Interviewer: The target is the UPF0235 protein CL505_02735 from Actinomycetota.

Target sequence: MPPPEPFRFPVRIRPRARSEHVGGTWGPDGVLLAAVQAPAVDGKANKAVLRALATALEISRRNLRIVGGERSRDKLVEVADPPVDMSERLGQLLSI

Starting binder sequence: SSALERPIEEIEAQGRRVAELDRRGEGSEDEIADALSEIGERVYAHAKEHLEEADEVGRAMRRAGLSDLAEYVEHVVEPMRARQ

Every structure and binding outcome discussed here is a computational prediction, not a measurement.

The opening round puts H75F into the binder. Keep or toss?

Designer: Keep; predicted binding improves. The binder's His75, on helix 4, rests against the target's Arg8 and Leu76. Phenylalanine retains both and adds their neighbours Phe9 and Pro10, so a nonpolar ring seems to suit this strand surface. The variant becomes the reference, the design that new mutations are built on and compared with.

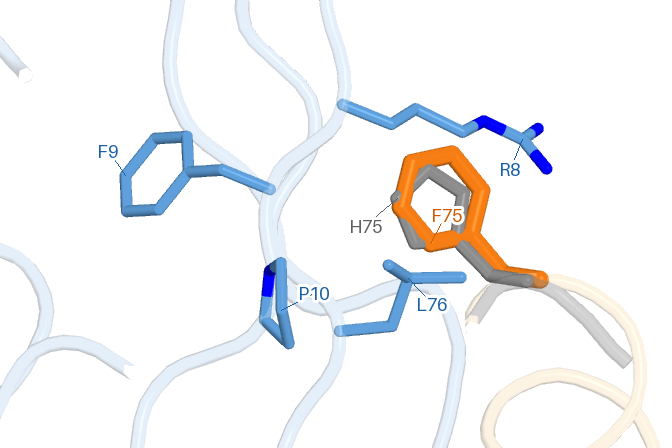
H75F beside target Arg8, Phe9, Pro10 and Leu76, with the old side chain gray, the new one orange and target residues blue. Each close-up shows one of several predicted models, with close polar atoms joined by dashes; the discussion ignores those that don't recur across predictions.

Interviewer: Is the effect of D22W on affinity positive, negative or null?

Designer: Strongly negative, by prediction. Asp22, on binder helix 1, forms a salt bridge with the target's Arg71. Tryptophan replaces that charge with a bulky neutral ring, and the binder no longer has a reliable placement on the target. Either the lost charge or the added bulk could be responsible.

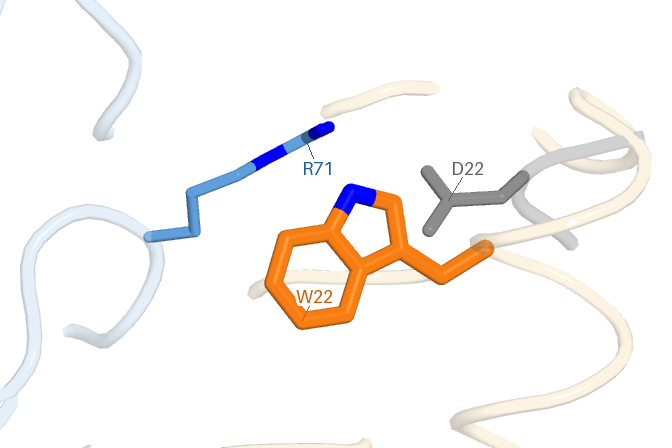
D22W beside target Arg71.

Interviewer: What happens to binding when the binder carries E29D?

Designer: It is predicted to deteriorate. Glu29, on binder helix 2, also pairs with the target's Arg71 and lies against its Asp42. Aspartate gives up both for a contact with target Val41. The charge is unchanged, so the side chain is probably a carbon too short for the bridge.

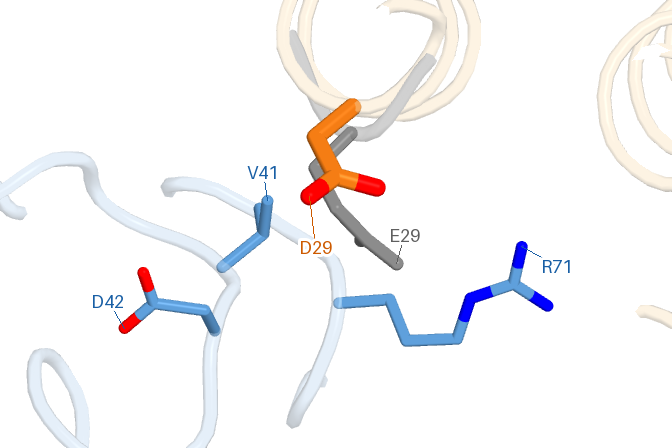
E29D with target Val41, Asp42 and Arg71.

Interviewer: What is the net effect of giving the reference E29Y/D34W?

Designer: A large net loss in modelled binding. The binder's Glu29 and Asp34 form salt bridges with the target's Arg71 and Arg73, respectively. The new rings lean on those arginines but cannot balance their charge. Binder Ala33 also loses target Arg73, and binder Tyr44 stops nestling against target Asp29. I can't divide the damage between the two mutations.

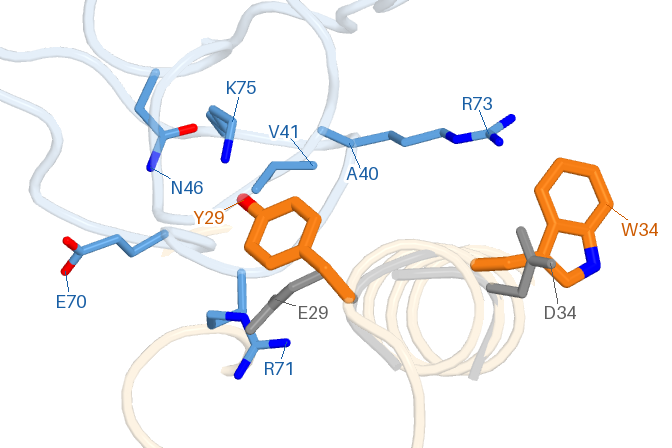
E29Y/D34W among target residues including Ala40, Arg71 and Arg73.

Interviewer: In your view, is S37A/F75Y a gain or a loss?

Designer: Seemingly a large loss in predicted binding. Binder Ser37, on helix 2, grazes the target's Arg12, Ser72, Arg73 and Asp74, whereas alanine grazes only Arg73. Binder Tyr75 gains a hydrogen bond to the target's Arg8 backbone but loses its Phe9, and binder Ala33 again parts from target Arg73. A new hydrogen bond evidently doesn't guarantee a better interface.

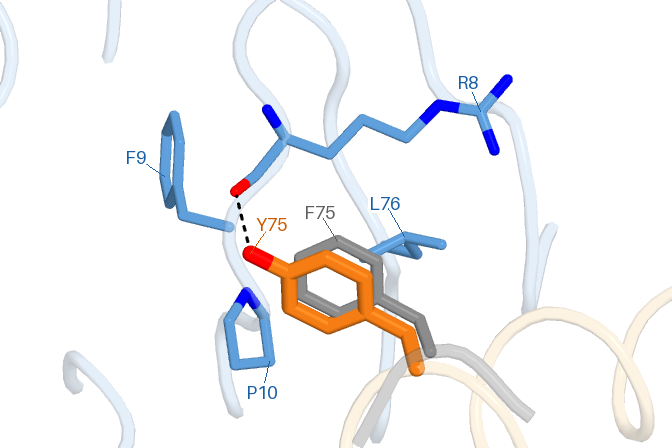
F75Y with target Arg8, Phe9, Pro10 and Leu76.

Interviewer: S37N/D68L/Y72N: keep or toss?

Designer: Toss; computed binding worsens sharply, with no dependable bound arrangement. On binder helix 4, Asp68 normally hydrogen-bonds to the backbone of the target's Gly69 and Glu70, while Tyr72 covers target Pro10, Asp74, Lys75 and Leu76. Leucine's side chain cannot hydrogen-bond, and asparagine is much smaller than tyrosine. Both are plausible causes, though S37N may contribute.

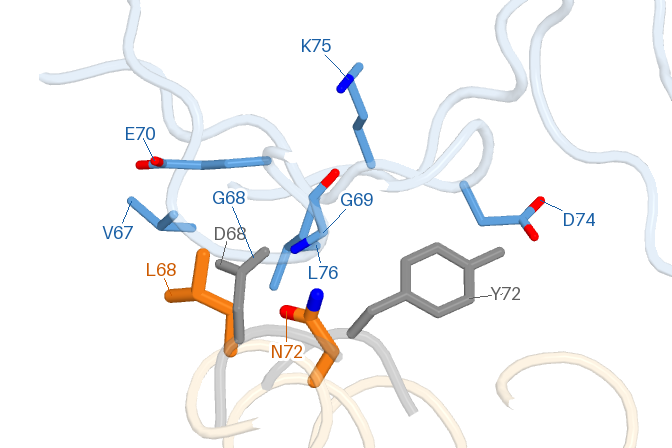
D68L/Y72N overlaid on the reference pose, near target Gly69, Glu70, Asp74, Lys75 and Leu76.

Interviewer: Is E29Q positive, negative or null for affinity?

Designer: Negative, in the prediction. Like aspartate at this binder position, glutamine leaves the target's Arg71 and Asp42 and settles against its Val41. Glutamine has the length without the charge, and aspartate has the charge without the length, which suggests that the site needs both.

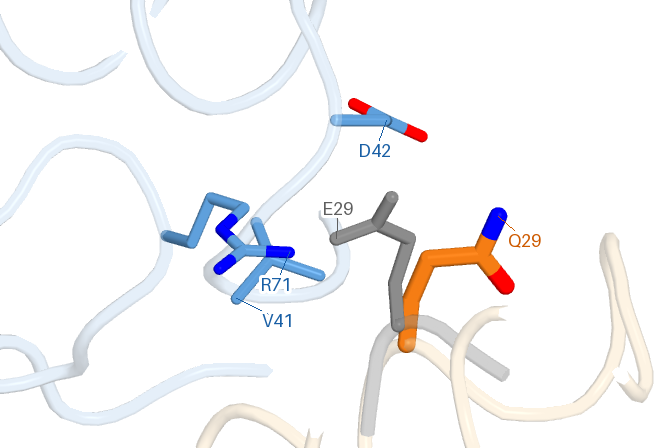
E29Q with target Val41, Asp42 and Arg71.

Interviewer: What happens to binding with D68N?

Designer: It is expected to stay about level, and the reference retains Asp68. Asparagine lies along the same target loop, Gly68 through Glu70. It preserves the backbone-to-backbone hydrogen bond with target Gly69 and the side-chain bonds to the backbone of Gly69 and Glu70. Here, shape and hydrogen bonding appear to matter more than charge.

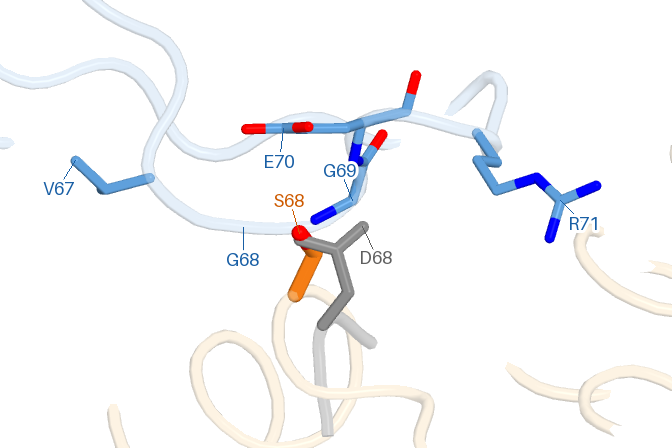
D68N along target Val67 through Arg71.

Interviewer: And the net effect of D68H?

Designer: A large net loss in predicted binding. Histidine still sits against that loop and keeps the backbone-to-backbone bond, but the side-chain bonds to target Gly69 and Glu70 disappear. Being polar is apparently insufficient: the ring probably cannot present its bonding atoms where aspartate and asparagine do.

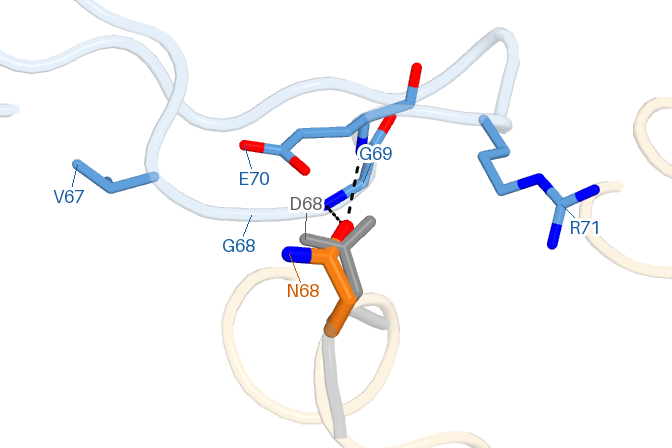
D68H along target Val67 through Arg71.

Interviewer: Would you call S37F/L69Y/V76K a gain or a loss?

Designer: A loss in modelled binding, despite new contacts. Binder Phe37 and Tyr69 turn glancing contacts into closer ones with target Arg12 and Ser72, respectively. Binder Lys76 trades valine's contact with target Pro10 for a salt bridge to target Asp29. The binder's Tyr72 also loses Pro10, so uncovering that proline may outweigh the additions.

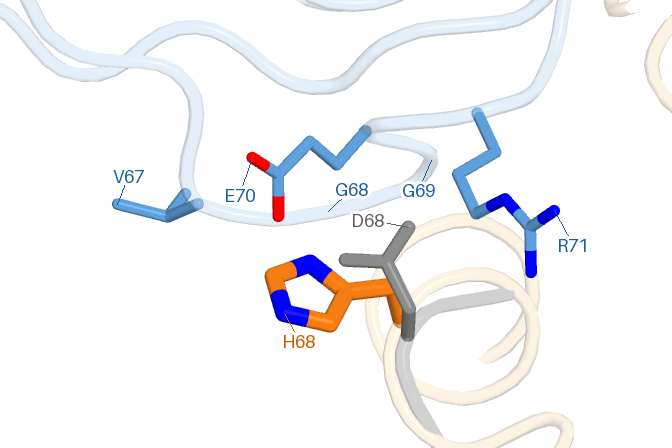
S37F with target Arg12, Trp26, Ser72, Arg73 and Asp74.

Interviewer: I32W/E71Y: keep or toss?

Designer: Toss; predicted binding is far worse. Binder Ile32, on helix 2, sits against the target's Arg71, while binder Glu71, on helix 4, only skims target Arg8, Val67, Gly68 and Leu76. Two large rings may crowd the interface, but the variant's placement is too uncertain to show that.

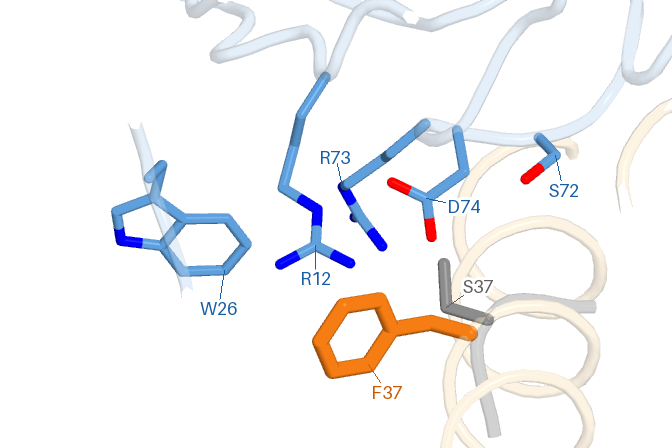
E71Y with target Arg8, Val67, Gly68 and Leu76.

Interviewer: Is the effect of F75I positive, negative or null?

Designer: Strongly negative for computed affinity. The binder's Phe75 spans the target's Arg8, Phe9, Pro10 and Leu76, and with isoleucine no convincing complex forms. Both side chains are hydrophobic, so I infer that this patch prefers a flat ring to a branched chain.

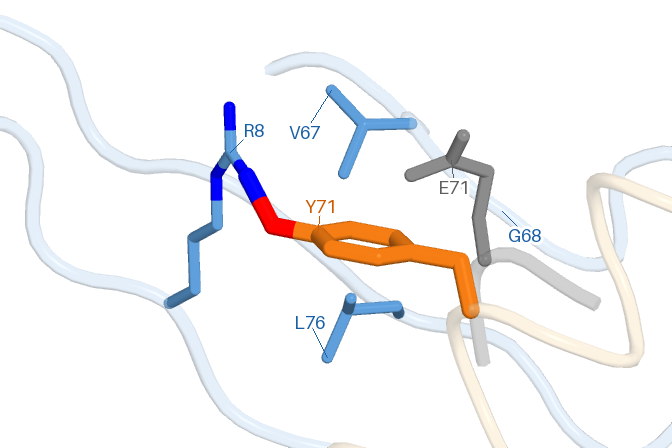
F75I with target Arg8, Phe9, Pro10 and Leu76.

Interviewer: What happens when the binder carries Y72F?

Designer: Binding is predicted to deteriorate greatly, although only a hydroxyl is removed. The ring still meets the target's Pro10, Asp74 and Lys75 but loses its Leu76, and binder Asp68 no longer presses against target Glu70. The hydroxyl may help seat helix 4, but it has no evident hydrogen bond to the target, and the contacts don't fully explain so large a drop.

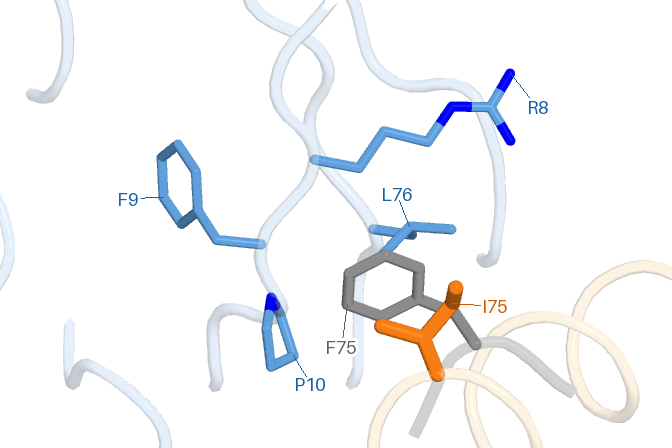
Y72F among target residues including Pro10, Asp74, Lys75 and Leu76.

Interviewer: What is the net effect of L36K/Y44R/Y72E?

Designer: A heavy net loss in expected binding, with no trustworthy placement. On binder helix 2, Leu36 normally lies against target Arg71 and Ser72, and Tyr44 hydrogen-bonds to target Asp29. Lysine would put positive charge beside that arginine, and glutamate removes the binder's Tyr72 ring. Either could hurt, but the three mutations can't be judged separately.

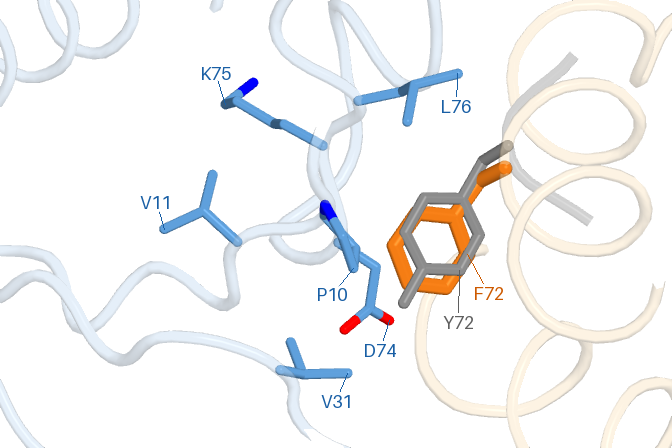
L36K/Y72E overlaid on the reference pose, near target Pro10, Arg71, Ser72, Asp74 and Leu76.

Interviewer: Do you see D22E/F75V as a gain or a loss?

Designer: Seemingly a large loss in predicted binding, and the bound geometry is uncertain. Glutamate lengthens the binder acid that pairs with target Arg71, while valine removes the ring lying over target Arg8 through Pro10. That fits the isoleucine result, although the longer acid could also contribute.

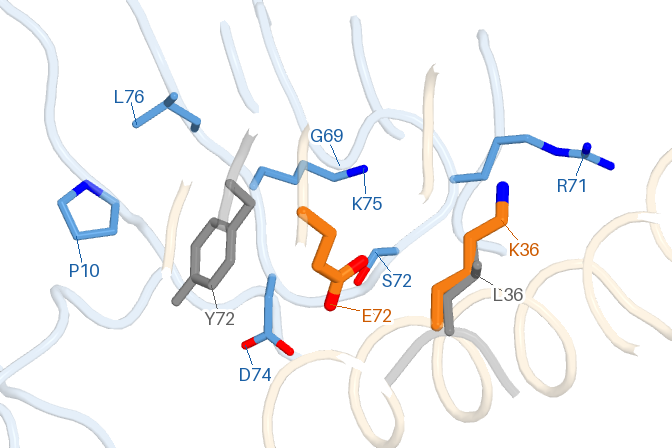
F75V with target Arg8, Phe9, Pro10 and Leu76.

Interviewer: Y44L/K48R: keep or toss?

Designer: Keep; predicted binding improves greatly, and this becomes the reference. Beforehand, binder Tyr44 hydrogen-bonds to the target's Asp29, which binder Lys48 only brushes. Now Leu44 hardly reaches it, while Arg48 forms a salt bridge with it and lies against target Pro28. Binder Val76 also gains contact with that aspartate. The smaller leucine may make room for arginine's broad charged tip, but the credit belongs to the pair.

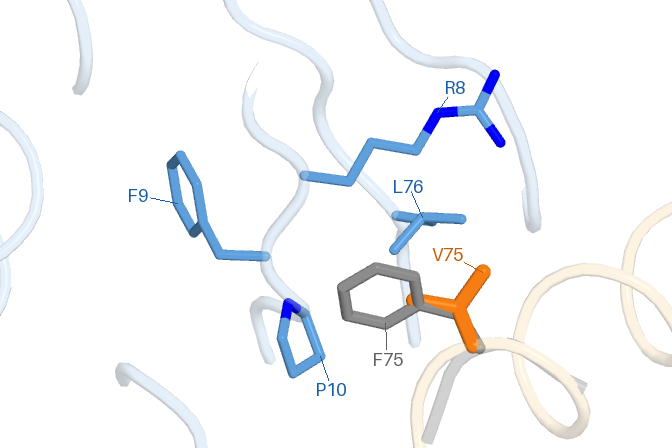
Y44L/K48R with target Pro28 and Asp29.

Interviewer: Is D30E/E49R/L69I positive, negative or null?

Designer: Strongly negative for modelled affinity, leaving no well-defined complex. Binder Asp30, on helix 2, normally bridges to the target's Arg16. Binder Glu49 has no lasting target contact, and binder Leu69 only skirts target Gly69 and Ser72. Lengthening the acid could upset the bridge, or the other mutations could disturb the binder's own helices.

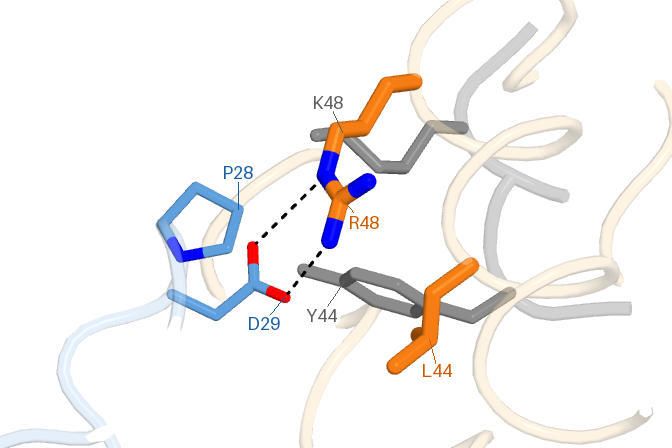
D30E overlaid on the reference pose, near target Arg16, Pro39 and Ala40.

Interviewer: What happens to binding with G58L/F75H/P79Q?

Designer: It is predicted to improve, so this becomes the reference. Binder Pro79 has no lasting target contact, whereas glutamine meets target Pro10 and hydrogen-bonds to the backbone of target Asp29. The restored binder His75 loses target Phe9 but bonds to the target's Arg8 backbone. Binder position 58, on helix 3, makes no steady target contact either way. Replacing glycine and proline may stabilize the helices, and nothing here shows that histidine alone beats phenylalanine.

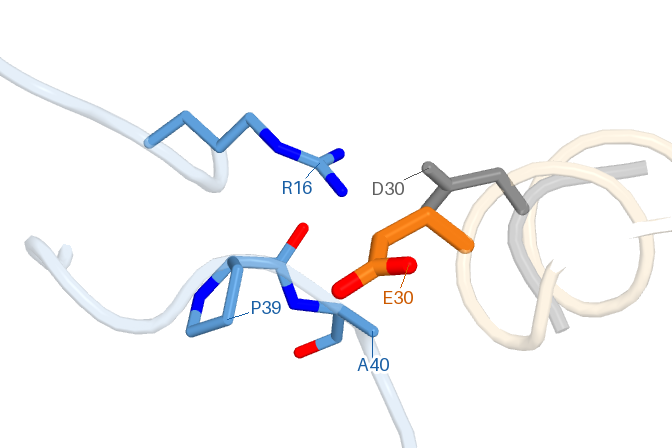
F75H/P79Q with target Arg8, Phe9, Pro10, Asp29 and Leu76.

Interviewer: Which design comes out best overall?

Designer: That one, with predicted binding far better than the starting binder's. It carries Y44L/K48R/G58L/P79Q, with position 75 back at histidine.

Final binder sequence: SSALERPIEEIEAQGRRVAELDRRGEGSEDEIADALSEIGERVLAHAREHLEEADEVLRAMRRAGLSDLAEYVEHVVEQMRARQ

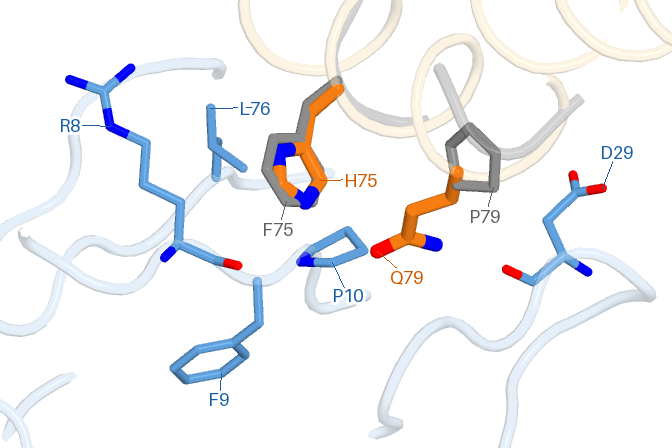
F75H/P79Q in close-up, with target Arg8, Pro10 and Asp29.



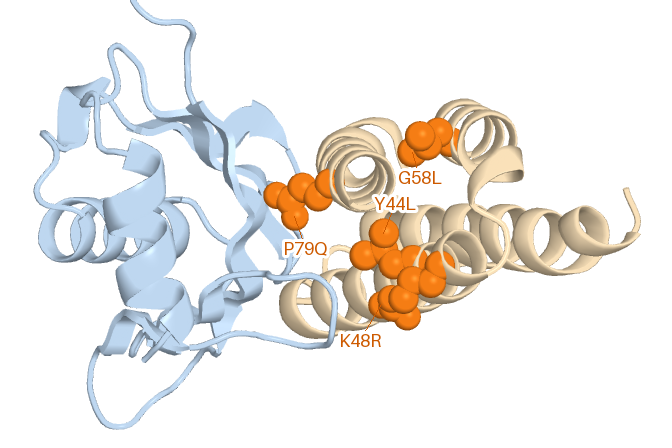
The whole final complex, with the target pale blue, the binder pale orange and side chains that differ from the start as orange spheres.

Interviewer: What does this target want from a binder?

Designer: The predictions favor acids facing its arginines: binder Asp22 and Glu29 at target Arg71, and binder Asp30, Asp34 and Glu41 at target Arg16, Arg73 and Arg12, respectively. Binder Ile32 and Leu36 add nonpolar contact with Arg71. Near the target's Asp29, they favor binder Arg48 together with Leu44.

On binder helix 4, they favor aspartate or asparagine at 68 to bond with the target's loop backbone, tyrosine at 72, and phenylalanine or histidine at 75, with Val76 and Gln79 covering target Pro10 and reaching its Asp29. They disfavor shortening or neutralizing the binder's Glu29, swapping its bridging acids for aromatic rings, putting histidine at 68, removing the Tyr72 hydroxyl, or placing a branched aliphatic side chain at 75.